Side-chain preferences of a minibinder against a Rhizobiaceae nitrate reductase

The target was a protein annotated as a nitrate reductase from Rhizobiaceae, possibly a single domain of it.

Target sequence: MNPLSRGSGGLLGRTREIKAWTRDIFNLPEDALVSVNELACHLPGCPPKETVVLMMFSDQTVQVSIHKAILEVTKEDISRTFSAAAANSN

The site was a sheet with an exposed edge strand running from L33 to A40, flanked by a helix bearing K19 and a loop bearing L43. The starting binder, 64 residues long, paired its first strand with that edge and laid its first helix across the sheet.

Starting binder: EINVHTDRASLKQIAIIATIIYRRALERSGLKPSEIRIIIRDEDGRIYEIRSKEDIDAIIRAAQ

Here is the predicted structure of the unmutated complex.
Amino acid sequence: MNPLSRGSGGLLGRTREIKAWTRDIFNLPEDALVSVNELACHLPGCPPKETVVLMMFSDQTVQVSIHKAILEVTKEDISRTFSAAAANSN
Amino acid sequence: EINVHTDRASLKQIAIIATIIYRRALERSGLKPSEIRIIIRDEDGRIYEIRSKEDIDAIIRAAQ
């Protein structure tokens, strides 16, 4: 039932894919909120484009960072950040 | 100077986003707190301008 239309291949569509990948990979509960944010930074030391995914739980917020524009983020990128986050949470 | 595009967001979500990005800008850029400028734009076209921690605090208060 996932409608892939000719008009859904842009930024909005990828954002929704990233949210779905994040919920599946991190096994998020239904009440957790996922926010996908693209940062454009022209300052020295900043990546020019970065995607920050926020997982907002009732008692904490978990952030992961991918140094790519939203359109360039893949499911493997999300999976890689999950593995890194799991290693740190112990 | 830092431009953020976020999806549909509540004021609480905006406050969280602003806090994280503000802190990271301080850590990465070497700028003083007063030199940071962050523009957050959500899918509804709302624009939130963050120039100091005080702007973040105002959003937090509005979200309550």

All structures and binding outcomes here were computed, not measured. Each candidate was compared with the baseline, the best design up to that point.

With E1M in place, the binder was predicted to outbind the starting design. Both side chains at this terminal position only grazed target A40, H42 and L43, with methionine also brushing C41. Losing a charge near the hydrophobic L43 may have helped, though the contacts explained little. E1M entered the baseline.

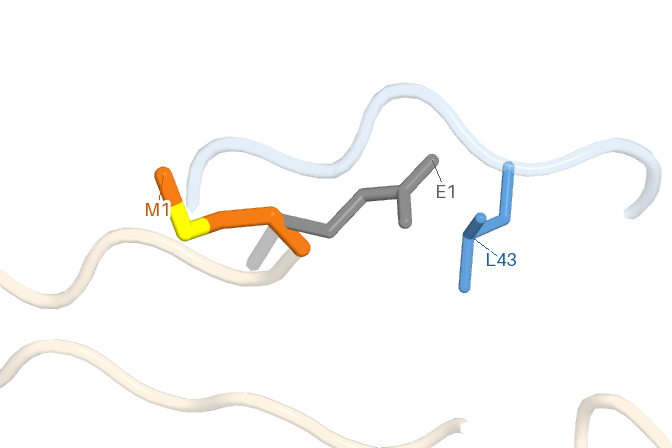
E1M beside target L43, with the old side chain gray, the new one orange and target residues blue. Throughout, dashed lines are the polar contacts of just the one model drawn; some don't hold up in repeat predictions, and the text doesn't count them.

Variant D7E showed a large loss in predicted affinity. Glutamate kept the loop aspartate's packing and salt bridge with target K19, so those contacts did not explain the drop. The extra methylene may have fitted poorly beside the target's edge strand.

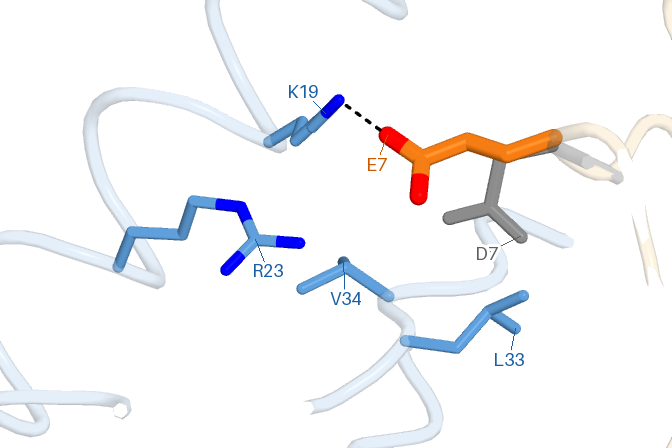
D7E with target K19, R23, L33 and V34, the old binder laid onto the new pose.

The modelled interaction of the I17P variant was far weaker than the baseline's. In the binder's first helix, isoleucine had rested on target L54 and M56; with proline, no reliable pose emerged. Proline lacks a backbone hydrogen-bond donor and probably disrupted the helix.

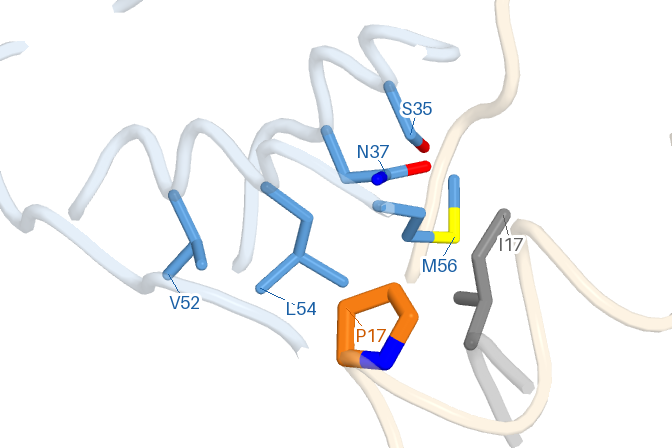
I17P with target S35, N37, V52, L54 and M56.

With I17V, the binder was expected to roughly match the baseline, and the substitution was not kept. Valine only skimmed target L54, M56, S35 and N37. Binder D7 gained hydrogen bonds to target S35 and V36, perhaps offsetting the lighter packing.

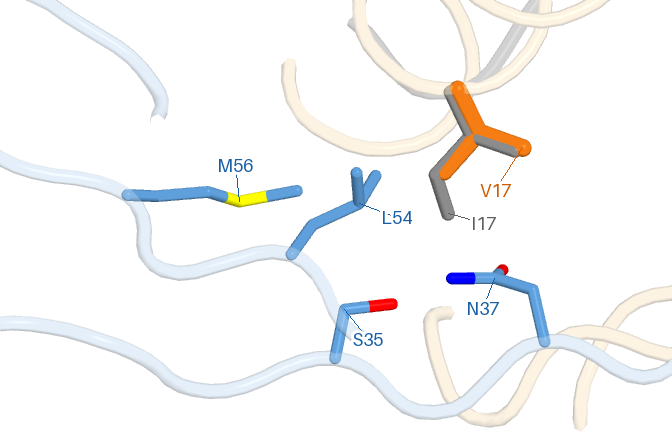
I17V with target S35, N37, L54 and M56.

Variant I2M/L31E suffered a large loss in computed affinity. The binder's strand residue I2 had touched target L39 and C41, and its loop residue L31 had touched target L43. Neither replacement held a steady contact, the pose shifted, and backbone hydrogen bonds to target E38 and A40 disappeared. This candidate alone could not apportion the blame.

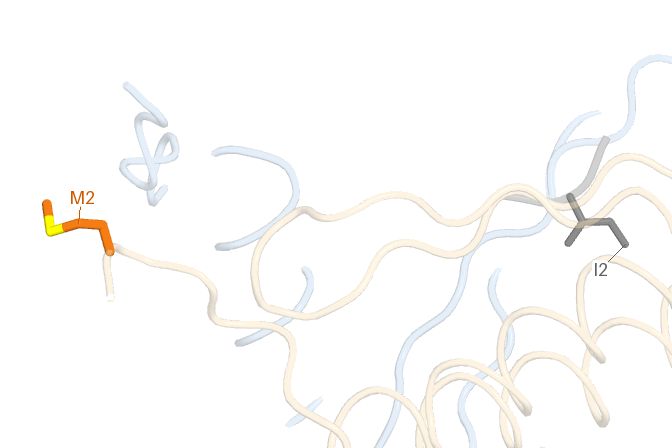
I2M with the old binder laid onto the new pose and no target residue near enough to draw.

The L31V variant's predicted interaction was about as strong as the baseline's, which stayed unchanged. Valine packed against target L43 as leucine had, suggesting that a smaller hydrophobic side chain sufficed there.

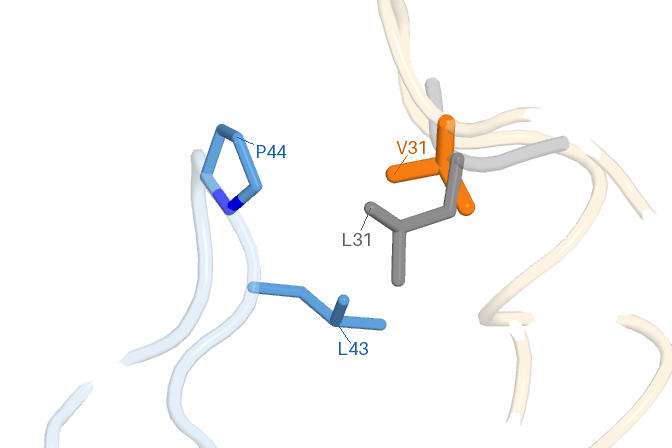
L31V with target L43 and P44.

With H5W/I21M, the modelled binder outbound the baseline. Tryptophan kept the strand's backbone hydrogen bond to target E38 and added packing against target L11, L12 and I70, a hydrophobic patch suited to a broad aromatic ring. In the helix, methionine extended position 21's reach from target L39 to N37 and V52 as well. Either or both could have supplied the gain, and both were carried forward.

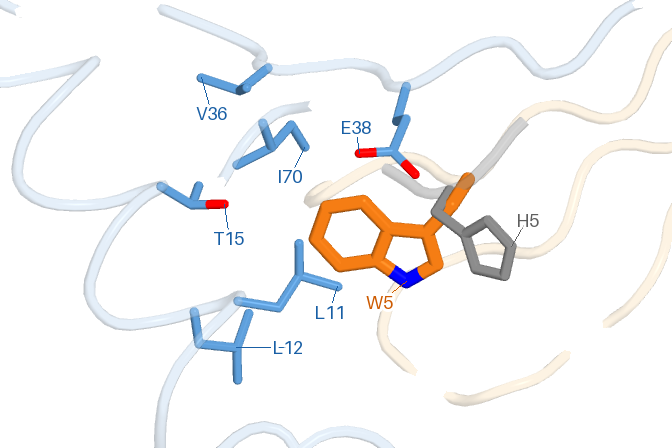
H5W with target L11, L12, T15, V36, E38 and I70.

Variant D7V brought a steep fall in predicted affinity. In this baseline, aspartate formed a salt bridge with target K19 and hydrogen-bonded to target S35 and the V36 backbone. Valine retained only packing on target T15. Together with D7E, this suggested that the position needed both aspartate's charge and its short reach.

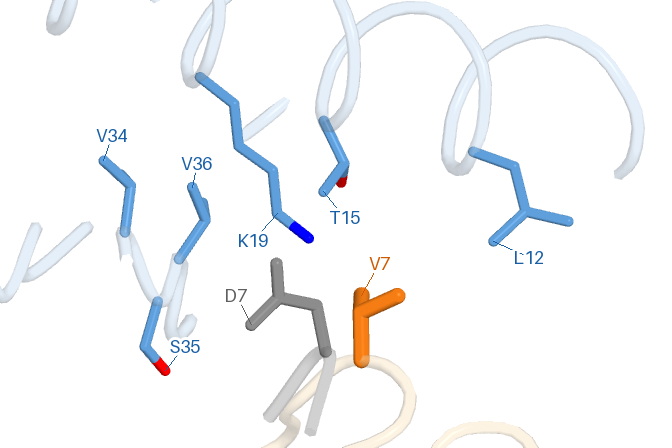
D7V with target L12, T15, K19, V34, S35 and V36.

The R24V variant roughly kept the baseline's computed strength and was not adopted. At this helix position, a salt bridge to target E50 and a hydrogen bond to target Q63 gave way to packing on target L39. The pose shifted and the strand pairing rearranged, so the tie did not show that arginine was idle in the original pose.

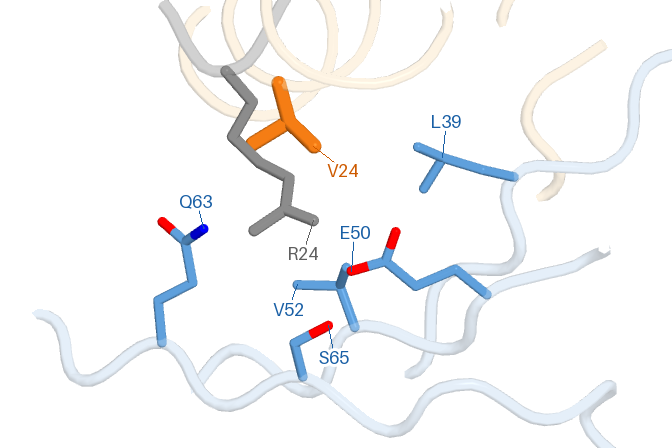
R24V with target L39, E50, V52, Q63 and S65.

With S29K, the binder was predicted to outbind the baseline. The loop serine had just brushed target P44, lysine made no lasting contact, and binder R28 lost its salt bridge to target E50. The contacts did not account for the gain, although extra positive charge in the vicinity of E50 might have contributed. S29K joined the baseline.

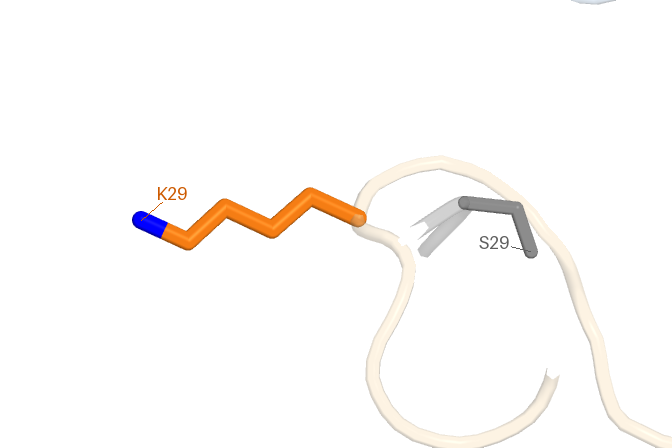
S29K with the old binder laid onto the new pose and no target residue near enough to draw.

Variant Q13N lost predicted affinity. Glutamine in the binder's first helix had packed against target L33, whereas asparagine scarcely reached L33 or M56. Being one methylene shorter, it probably covered these hydrophobic residues less well. Binder W5 also lost contact with target L12.

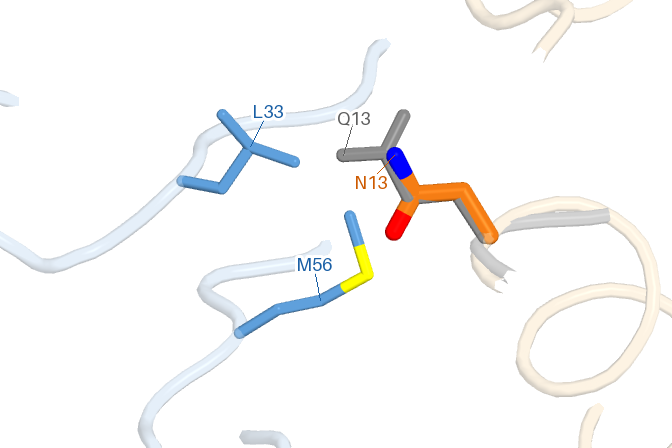
Q13N with target L33 and M56.

The modelled interaction of Q13N/R28E was weaker than the baseline's. Asparagine again fell short of target L33, while loop position 28 traded packing on target C46 for a glancing contact with target Q63. Binder K29 took over C46 and formed a salt bridge with target E50, which may explain why the charge reversal added no clear penalty beyond Q13N.

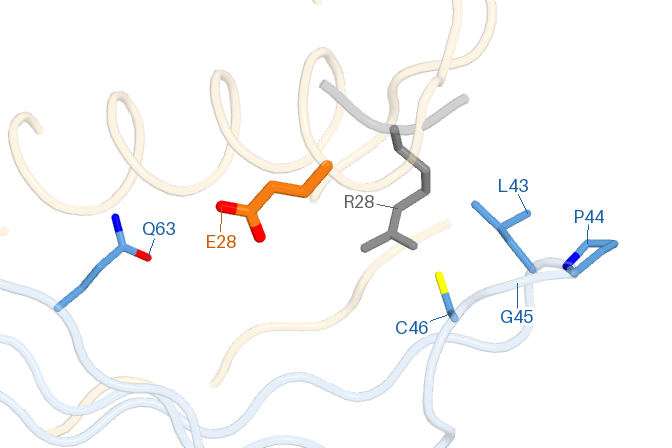
R28E with target L43, P44, G45, C46 and Q63.

With I2M alone, the binder was predicted to fall far below the baseline. The side chain moved from target L43 to L39, and further along the chain, binder D7 lost hydrogen bonds to target S35 and V36. Branched isoleucine favors strand geometry and may have steadied the whole pairing. I2M could therefore have accounted for the earlier I2M/L31E loss, leaving the effect of L31E unresolved.

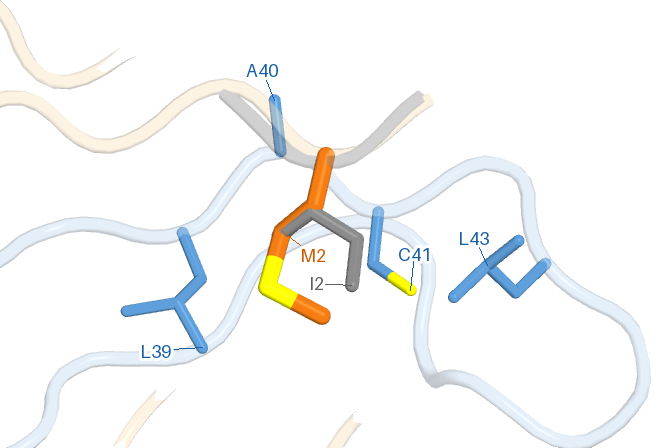
I2M with target L39, A40, C41 and L43.

Variant W5L showed a loss in computed affinity. Leucine preserved the backbone bond to target E38 but left target L11, L12 and I70, touching target L4 instead. Binder D7 also lost its hold on target S35. Hydrophobicity alone seemed insufficient, supporting a role for the large ring in the H5W/I21M gain.

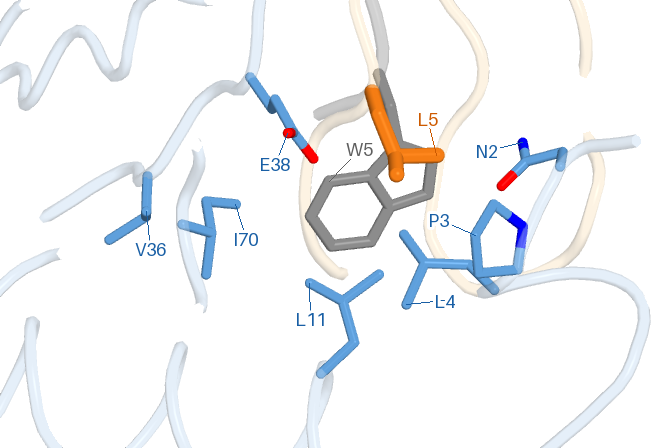
W5L with target N2, P3, L4, L11, V36, E38 and I70.

The T6I variant's predicted interaction was much weaker than the baseline's. The strand threonine had hydrogen-bonded to target S35 and N37. Isoleucine packed on S35 and made a backbone hydrogen bond to target K19, while binder D7 lost bonds to target S35 and V36. Since both side chains are branched, the missing hydroxyl or added bulk was the likely cause.

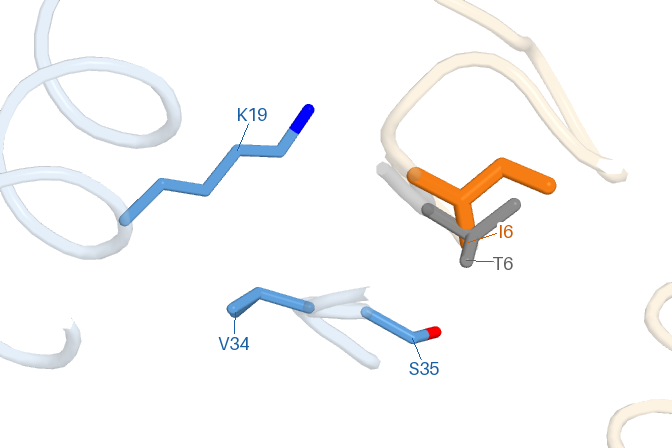
T6I with target K19, V34 and S35, the old binder laid onto the new pose.

With M1L/M21V, the modelled binder fell well short of the baseline. Leucine grazed the same target residues as the terminal methionine, but valine at 21 kept only target L39, giving up N37 and V52. That pointed to lost reach at position 21, although neither substitution was tested alone.

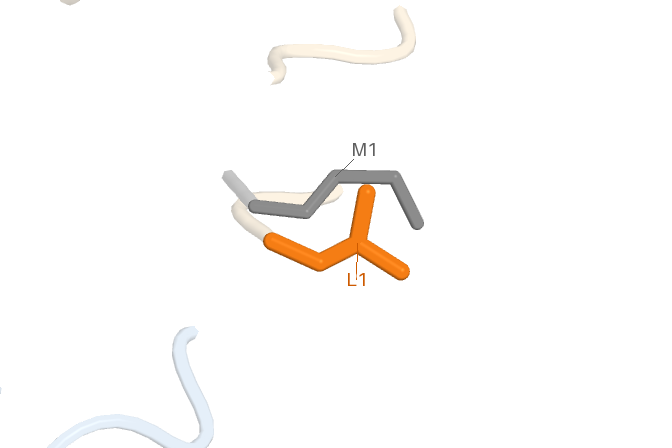
M1L, with no target residue near enough to draw.

Variant I17M showed a large drop in predicted affinity. Its contact moved from target M56 to L54, and binder R8, M21 and R24 lost contacts with target V34, N37 and Q63, respectively. Given that valine was tolerated, this helix position seemed to prefer a compact, branched side chain to a long, flexible one.

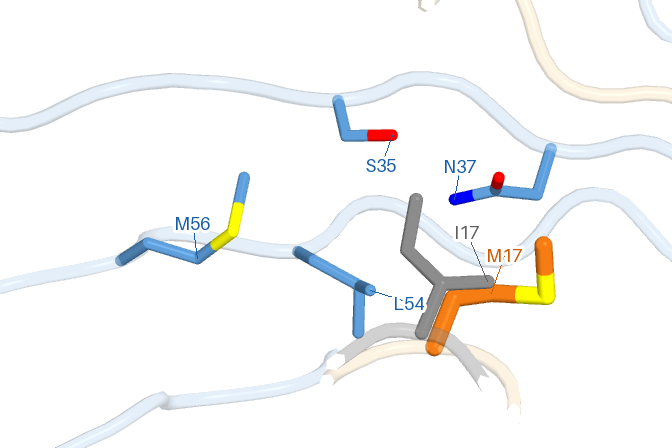
I17M with target S35, N37, L54 and M56.

The computed interaction of K12R/Q13N was far weaker than the baseline's. Neither lysine nor arginine at helix position 12 held the target steadily. Asparagine lost target L33 and only brushed M56, and binder T6 lost its bond to target S35. The drop exceeded that of Q13N alone, implicating K12R in this combination, though no direct contact explained why.

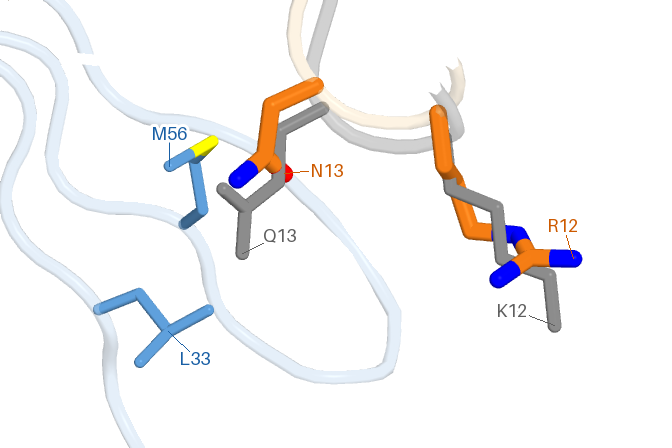
K12R/Q13N with target L33 and M56.

The best design overall carried E1M/H5W/I21M/S29K. It was predicted to bind far better than the starting binder, with a confidently modelled interface.

Final binder: MINVWTDRASLKQIAIIATIMYRRALERKGLKPSEIRIIIRDEDGRIYEIRSKEDIDAIIRAAQ

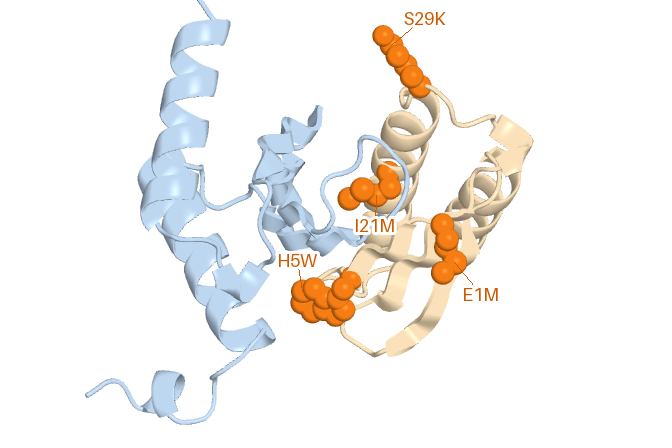
The final complex, with the target pale blue, the binder pale orange and side chains that differ from the start as orange spheres.

The predictions favored a binder whose first strand paired with target E38 and A40 and carried specific side chains: branched isoleucine at 2 against target L43, tryptophan at 5 over target L11, L12 and I70, and threonine at 6 hydrogen-bonding to target S35 and N37. Just beyond it, they favored aspartate at 7, linking target K19, S35 and V36.

Along the binder's helix, they favored glutamine at 13 to reach target L33, isoleucine or valine at 17 near target M56, and probably a long methionine at 21 across target N37, L39 and V52. Methionine at 1 and lysine at 29 helped in the models for less clear reasons, while positions 24 and 31 tolerated valine. The predictions argued against methionine at 2 or 17, proline at 17, smaller side chains at 5 or 13, and replacing the short polar residues at 6 and 7, even with a glutamate at 7 that kept the salt bridge.